Antibody Edits Against a YCII-Related Domain Protein, One Question at a Time

The target is a YCII-related domain-containing protein from Auriculariales, and the chain used here may be one domain of it.

Target sequence: MSLPPVTNYLVVAYDVPDSKRPVHREEHLAGAKAAHDDGRLPVAGAMFDEGATKMIGSTMLFKAESLEAVRKIIESDPYYINGVWDKERITILPFFRGY

The binder is an antibody Fv, a heavy-chain and a light-chain variable domain, each numbered sequentially from its first residue.

Starting design: VH: QVQLQQSGAELVKPGASVKLSCKASGYTLSYDIMHWVKQRPGQGLEWIGEIALFLGKTNYNQIFEGKATLTVDKSSTTAYLQLSSLTSEDSAVYYCARSYADDGSFYYWGQGTSVTVSS VL: DIVMTQSPSSLTVTAGEKVTMTCKSSQSLFDSDYNLNGLTWYQQIPGQPPKLLIYWASRRKSGVPDRFTGSGSGTDFTLTISSVQAEDLAVYYCQNVLEYPLTFGVGTKLELK

In silico complex, binder last:
Amino acid sequence: MSLPPVTNYLVVAYDVPDSKRPVHREEHLAGAKAAHDDGRLPVAGAMFDEGATKMIGSTMLFKAESLEAVRKIIESDPYYINGVWDKERITILPFFRGY
Amino acid sequence: QVQLQQSGAELVKPGASVKLSCKASGYTLSYDIMHWVKQRPGQGLEWIGEIALFLGKTNYNQIFEGKATLTVDKSSTTAYLQLSSLTSEDSAVYYCARSYADDGSFYYWGQGTSVTVSS
Amino acid sequence: DIVMTQSPSSLTVTAGEKVTMTCKSSQSLFDSDYNLNGLTWYQQIPGQPPKLLIYWASRRKSGVPDRFTGSGSGTDFTLTISSVQAEDLAVYYCQNVLEYPLTFGVGTKLELK
């Protein structure tokens, strides 16, 4: 018995140390808002350190046709292009919501 | 786009209180910060304080402690500035402005609300 | 509190001239978390609210013309307008955005001849 078709993808992307996240935020958020309004990005947010004082990465839940479609979106994101995210610390995985 | 709509001008008597509002529309992140800024006629800008729009945590410029109270209605994304015990020194334009949680720059500003305190 | 000192207090220039104004802070505005300086410039056109011009000392806000350049680090910062236009008539404020309270300079008023 096979699983249902995958429609959601979880992305966890950590920032590089001393990232320039504030410099690129407006451009990143413009894309994220567009995707959210279109239903393609139902969940997005910033990850904070344990003290909740500094942003250290991004978590996103995409609705998409494939992992490769999500990878293209991530690789075109200003945070990817401008080196805010550590390219070696980005995880993209199929995600099935439990609730 | 992000817009900040402030309440209308106020003409008030000394000793009274006034409550100004600032409604955020457009995309608002749960951890965004609303700031309030005072500008007296012909004068520069003074930072009054800030409030986290969703979390409600406040930070005040100490010179406005006891004068200013910041609150938020999270359901309508509306921030409030209450000014108490008004004197002529409180006559000013009051702006709201938004920043991100980790960046103190004010990326978006309201149109300002004029408060005039006269006897 | 970090004191922000702007100079000159006012300038009168002819359209097309290069304008330079300064902002000095009483303490370093260097943010070691981001390796950026927490210094922001605003433009306030008469009768309007301030608007963000330059953030993190040197980054132009989207829509700000290329003639505006922010520079400097630590305690010494400069806003330059390479060729002043009529619409640049305004007061320019710098602000400390590193530490509470988020203090402003008193402004530099730009007037055109």

Every structure and every better-or-worse call below comes from computation, and no measurement has confirmed any of them.

What does one hydroxyl group do at the tip of the third heavy-chain CDR loop? The edit is heavy-chain Y100F. In the starting design, Tyr100 lies against Arg25, Glu26 and Leu29 on a target helix and hydrogen-bonds to Glu26. Phenylalanine keeps the ring but drops the hydroxyl. The predicted effect is strongly negative, so the starting design stays the best design so far. The model doesn't settle on a reliable placement for this candidate, so its new contacts can't be described. The lost hydrogen bond to Glu26 is a likely part of the reason.

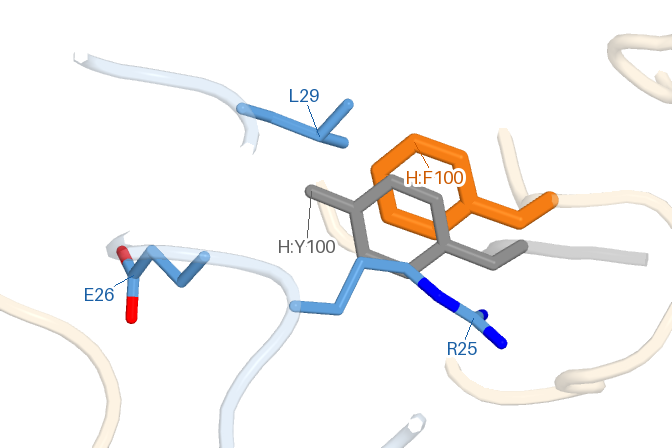
Heavy-chain Y100F in close-up, with the old side chain in gray, the new one in orange and target residues Arg25, Glu26 and Leu29 in blue. In every panel, a dashed line is a polar contact in that particular model; the discussion ignores those that don't recur across predictions.

Can more aromatic surface help around the edge of the site? This candidate combines heavy-chain Y31W and Y107F with light-chain D33Y and N35W. Heavy-chain Tyr31 touches target Ala46, Phe48 and Met55, while Tyr107 rests on Glu26. Light-chain Asp33 sits by Lys54 and bonds to it through its own backbone, and Asn35 makes a similar backbone bond to Lys20. The candidate comes out ahead in the prediction and becomes the best design so far. Trp31 now meets Gly45, Ala46 and Met55, and Phe107 keeps its place on Glu26. Tyr33 covers Lys54 and hydrogen-bonds to the backbone of Met55, while Trp35 adds contact with Asp18. Larger aromatic side chains probably bury more surface here, but the four edits can't be told apart.

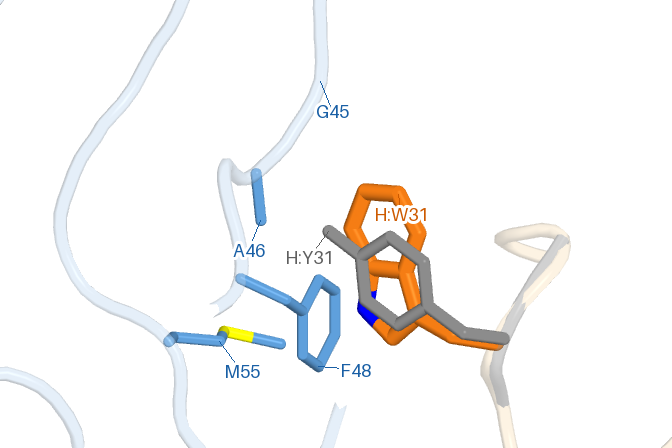
Heavy-chain Y31W in close-up, with target residues Gly45, Ala46, Phe48 and Met55.

How does the new design respond if light-chain position 33 returns to aspartate while two quiet heavy-chain positions also change? The edits are light-chain Y33D and heavy-chain A52L and S99G. Tyr33 has the contacts just described with Lys54 and Met55; Ala52 and Ser99 have no lasting contact with the target. Predicted affinity is far lower, and the best design so far is unchanged. Asp33 recovers the backbone hydrogen bond to Lys54 but gives up the side-chain bond to Met55, and Leu52 and Gly99 still touch nothing consistently. The contacts don't explain so large a drop, and the blame can't be divided among the three edits.

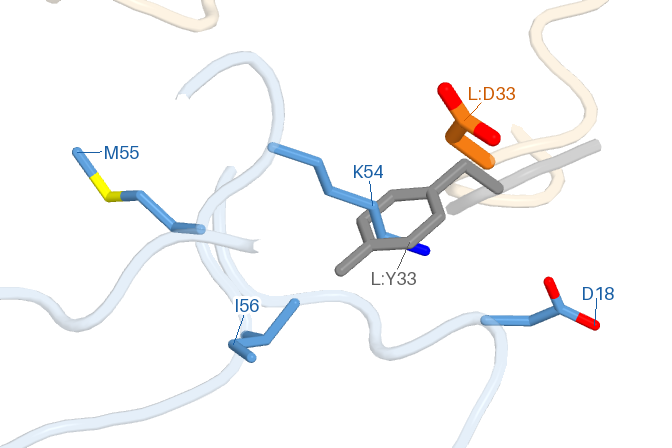
Light-chain Y33D in close-up, with target residues Asp18, Lys54, Met55 and Ile56.

Does the site need its aromatic rings, or will smaller side chains serve? Here heavy-chain W31I and Y100N join light-chain Y34I and Y55V. Trp31 covers Gly45, Ala46 and Met55, and Tyr100 holds its helix contacts and the bond to Glu26. On the light chain, Tyr34 rests on Pro22 and Tyr55 on Val23. This candidate scores far below the best design so far, which is kept. No dependable placement emerges, so there are no new contacts to compare. Losing four aromatic rings at once probably strips away much of the contact surface, though which loss matters most is unknown.

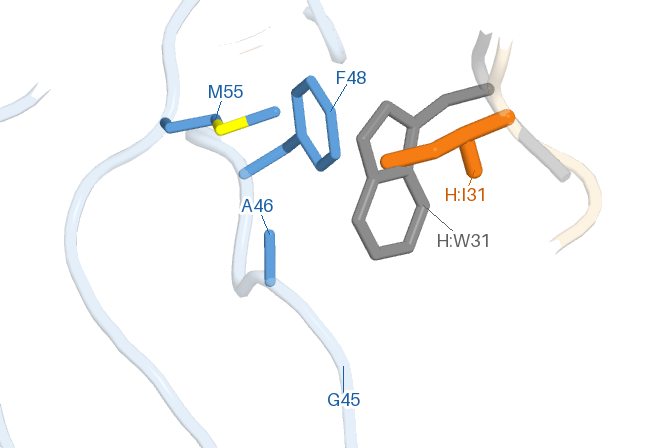
Heavy-chain W31I in close-up, with the variant laid onto the earlier design's pose and target residues Gly45, Ala46, Phe48 and Met55 drawn.

What if heavy-chain position 100 carries a small, greasy side chain? The single edit is Y100V, replacing the tyrosine that spans Arg25, Glu26 and Leu29. The candidate comes out behind in the prediction, and the best design so far stands. Val100 reaches only Arg25, and neighboring Phe107 lets go of Glu26. Two light-chain contacts appear in exchange: a salt bridge from Asp31 to Lys54 and a hydrogen bond from Tyr34 to the backbone of Met55. Valine is probably too small to cover the helix, and it can't replace the bond to Glu26.

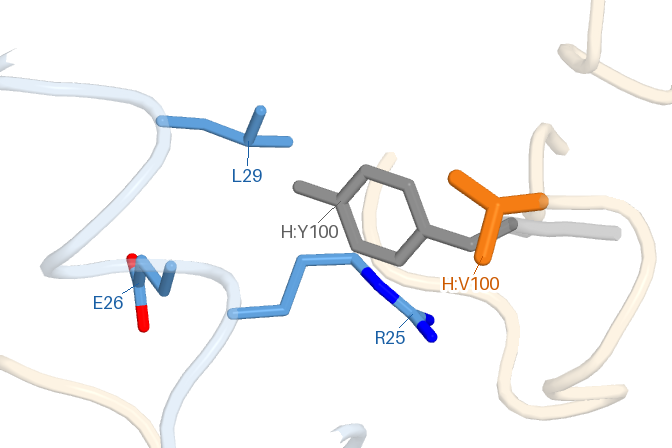
Heavy-chain Y100V in close-up, with target residues Arg25, Glu26 and Leu29.

How much rests on the charge at heavy-chain position 102? The edit is D102P. Asp102, in the same CDR loop, forms a salt bridge with target Arg25 and also touches Met55. The predicted effect is strongly negative, and the edit is not carried forward. The model gives no trustworthy placement for the proline version. The simplest inference is that Arg25 loses its negatively charged partner, although proline's rigidity could also disturb the loop.

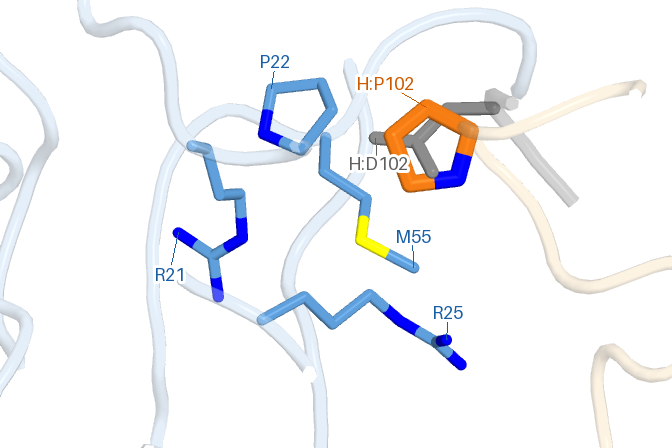
Heavy-chain D102P in close-up, with target residues Arg21, Pro22, Arg25 and Met55.

Can charged side chains work on the light-chain side? This candidate has light-chain Y33R and Y55E, plus heavy-chain Y27H and Y108F. Tyr33 covers Lys54 and bonds to the backbone of Met55, and Tyr55 rests on Val23. Heavy-chain Tyr27 lies against Lys33, and Tyr108 makes only marginal contact with Glu26. Predicted affinity is lower, leaving the best design so far in place. Arg33 stays by Lys54 and gains a bond to the backbone of Thr53, and His27 keeps Lys33. Glu55 and Phe108, however, have no lasting contact, and heavy-chain Tyr100 and Phe107 both lose Glu26. A charged glutamate is probably a poor match for greasy Val23, but the four edits can't be separated.

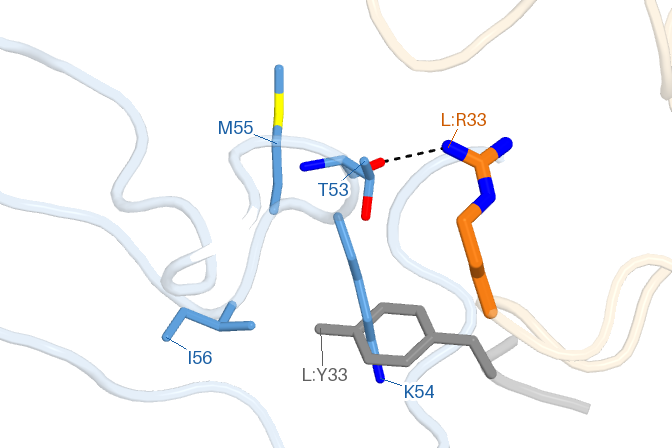
Light-chain Y33R in close-up, with target residues Thr53, Lys54, Met55 and Ile56.

Would a small polar residue do at heavy-chain position 102? The edit is D102S, again replacing the aspartate paired with Arg25. The candidate scores far below the best design so far and is set aside. Its placement is too uncertain to read contacts from. Serine is polar but uncharged, so the likely loss is once more the salt bridge to Arg25. This time proline's rigidity isn't in play.

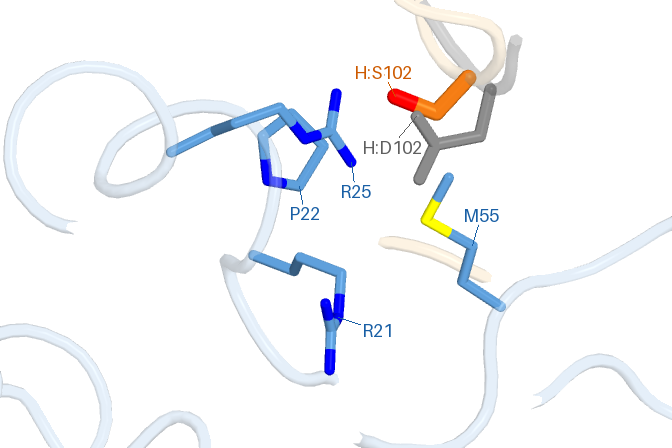
Heavy-chain D102S in close-up, with the variant laid onto the earlier design's pose and target residues Arg21, Pro22, Arg25 and Met55 drawn.

What do bulkier rings do along the light chain? Light-chain S32H, L36Y and R59F are combined with heavy-chain Y108M. Ser32 only grazes Asp18, Leu36 rests on Lys20, and Arg59 both touches Val23 and hydrogen-bonds to its backbone. Heavy-chain Tyr108 is again marginal at Glu26. The candidate falls far behind in the prediction, and the best design so far remains. With no reliable placement and four edits at once, there is no sound way to name a cause.

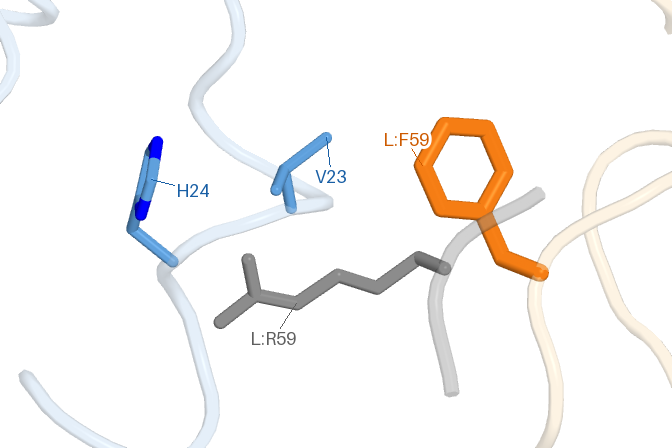
Light-chain R59F in close-up, with target residues Val23 and His24.

What if light-chain position 59 is greasy but small? The edit is R59V, alone. Arg59 sits in the second light-chain CDR loop, with its contact and hydrogen bond at Val23. The predicted effect is positive, and this candidate becomes the best design so far. Val59 still touches Val23, though the hydrogen bond is gone and nearby Trp56 no longer reaches Val23. A compact hydrophobic side chain probably suits Val23 better than a long charged one.

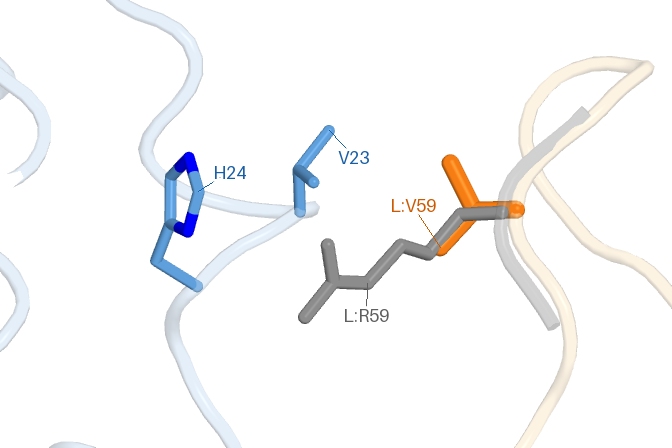
Light-chain R59V in close-up, with target residues Val23 and His24.

Are both tryptophans needed? Heavy-chain W31Y and light-chain W35N restore the starting residues, and light-chain Y100L comes with them. Trp31 covers Gly45, Ala46 and Met55, Trp35 touches Asp18 and bonds to Lys20 through its backbone, and light-chain Tyr100 has no lasting contact. The candidate scores above its parent and is the new best design so far. Tyr31 still covers Ala46 and Met55 and now hydrogen-bonds to the backbone of Ala46. Asn35 adds a side-chain hydrogen bond to Asp18 and keeps the backbone bond to Lys20. Leu100 remains without lasting contact. The added polar bonds may outweigh the lost bulk, but the three edits share the credit.

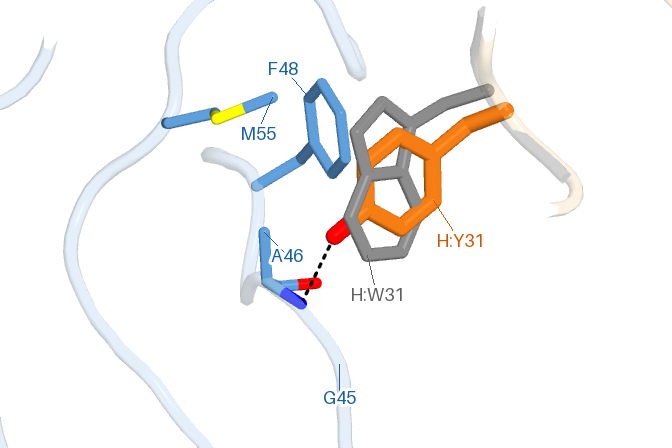
Heavy-chain W31Y in close-up, with target residues Gly45, Ala46, Phe48 and Met55.

How do four ring and size changes play out together? Heavy-chain L29W and Y100H join light-chain Y34F and V59L. Heavy-chain Leu29 rests on the target's own Leu29, and Tyr100 has its familiar helix contacts. Light-chain Tyr34 rests on Pro22 and bonds to Lys20 through its backbone, and Val59 touches Val23. Predicted affinity is far lower, and none of the edits is kept. Trp29 adds Ala44, while Phe34 and Leu59 hold their contacts. His100 keeps Arg25 and the bond to Glu26 but loses Leu29. That narrower reach may contribute, though the mix hides each edit's share.

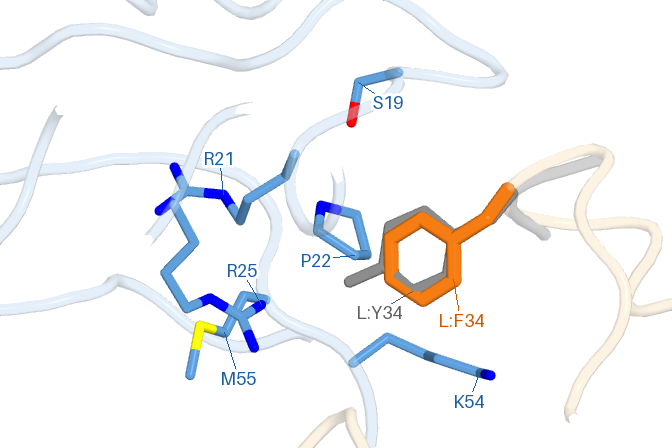
Light-chain Y34F in close-up, with target residues Ser19, Arg21, Pro22, Arg25, Lys54 and Met55.

Does the second aspartate in the third heavy-chain CDR loop matter? The edit is D103Y. Asp103 makes only slight contact with Pro22 and Arg25. The candidate nevertheless comes out far behind in the prediction, and the best design so far holds. Tyr103 has no lasting target contact, and heavy-chain Tyr31 loses its bond to Ala46. Removing a negative charge near Arg25 may be part of it, but the contacts don't account for the size of the drop.

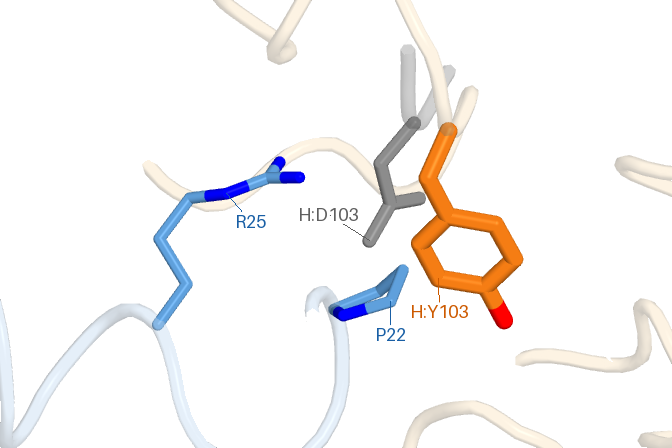
Heavy-chain D103Y in close-up, with target residues Pro22 and Arg25.

What does light-chain Tyr33 contribute by itself? The edit is Y33D, now alone, replacing the ring that covers Lys54 and bonds to the backbone of Met55. It scores below the best design so far, which is kept. Asp33 still touches Lys54 but has no bond to Met55. Elsewhere, heavy-chain Tyr31 loses its bond to Ala46 and light-chain Asn35 its contact with Asp18. Aspartate's opposite charge to Lys54 apparently doesn't make up for the smaller side chain.

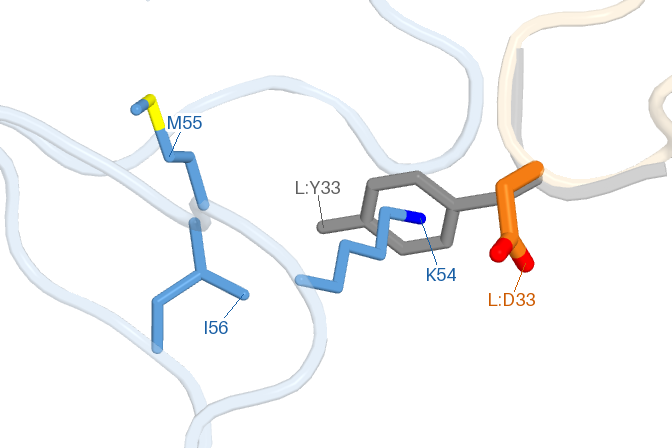
Light-chain Y33D in close-up, with target residues Lys54, Met55 and Ile56.

Can light-chain position 34 be small and polar? The edit is Y34N, replacing the tyrosine that rests on Pro22. The predicted effect is negative, so the tyrosine stays. Asn34 keeps the backbone bond to Lys20 but no longer covers Pro22, and the same two contacts at Ala46 and Asp18 disappear. The missing ring on Pro22 is the likeliest reason.

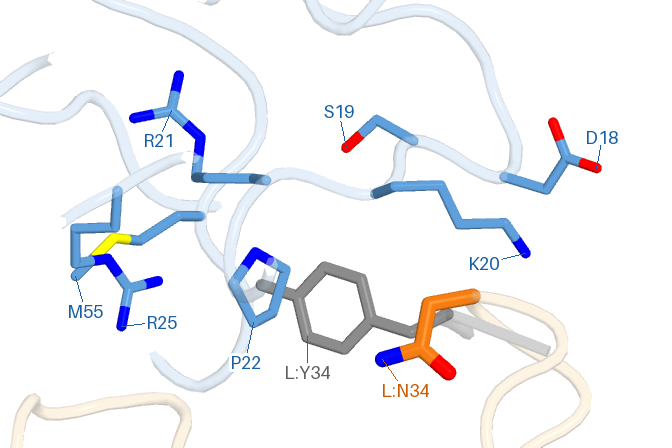
Light-chain Y34N in close-up, with target residues Asp18, Ser19, Lys20, Arg21, Pro22, Arg25 and Met55.

And what about a larger ring in the same place? The edit is Y34W, against the same tyrosine and its contacts with Pro22 and Lys20. This candidate, too, comes out behind in the prediction, and the best design so far is unchanged. Trp34 keeps both contacts and adds Arg21, while heavy-chain Tyr31 loses its bond to Ala46. Tryptophan may simply be too bulky here, since extra contact brings no predicted gain.

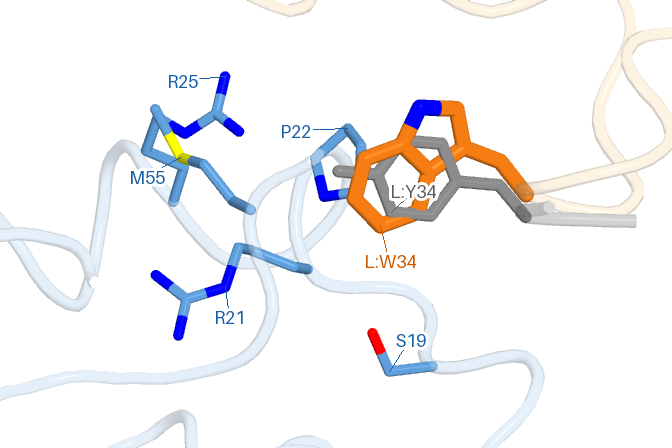
Light-chain Y34W in close-up, with target residues Ser19, Arg21, Pro22, Arg25 and Met55.

The overall best is therefore the candidate with heavy-chain Tyr31 and light-chain Asn35 restored and light-chain Leu100 added. It differs from the start by heavy-chain Y107F and light-chain D33Y, R59V and Y100L, and its predicted affinity is far higher than the start's.

Final design: VH: QVQLQQSGAELVKPGASVKLSCKASGYTLSYDIMHWVKQRPGQGLEWIGEIALFLGKTNYNQIFEGKATLTVDKSSTTAYLQLSSLTSEDSAVYYCARSYADDGSFFYWGQGTSVTVSS VL: DIVMTQSPSSLTVTAGEKVTMTCKSSQSLFDSYYNLNGLTWYQQIPGQPPKLLIYWASVRKSGVPDRFTGSGSGTDFTLTISSVQAEDLAVYYCQNVLELPLTFGVGTKLELK

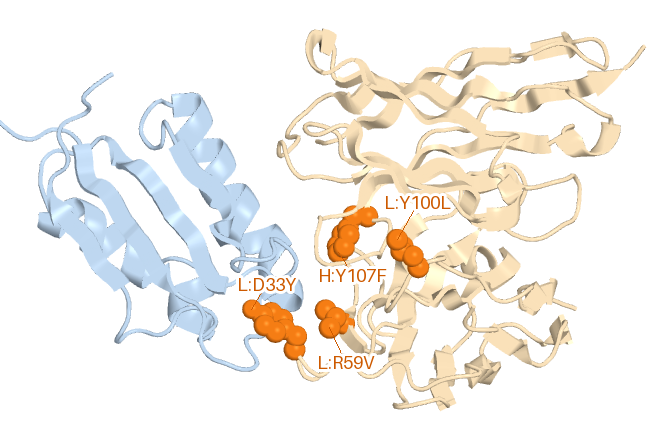
The whole final complex, with the target in pale blue, the binder in pale orange and the side chains that differ from the start as orange spheres.

What does this target want from a binder? The predictions favor a third heavy-chain CDR loop that reads the Arg25, Glu26 and Leu29 helix with both a ring and a polar group. Tyrosine at heavy-chain position 100 does this, and phenylalanine and valine each fall behind when tested alone. Next to it, position 102 needs a negative charge for Arg25, since proline and serine both fail badly in the prediction. Aspartate at 103 is also best left alone, for reasons the contacts only partly show.

On the light chain, the predictions favor tyrosine at 33, over Lys54 and Met55, rather than aspartate. They also favor tyrosine at 34, over Pro22, where asparagine and tryptophan each do worse. At 59, beside Val23, small and greasy valine beats arginine; phenylalanine and leucine appear only in losing mixtures, so they remain open.

Other lessons are softer. At heavy-chain position 31, tyrosine and tryptophan each belong to an improving mixture, while isoleucine appears only in a losing one, so an aromatic residue looks sensible near Ala46 and Met55. Asparagine at light-chain position 35 and phenylalanine at heavy-chain position 107 sit in the best design, but neither is tested alone. The things to avoid are removing the negative charges facing Arg25, trimming the tyrosines that cover the helix and Pro22, and assuming that a bigger ring or one more contact means tighter predicted binding.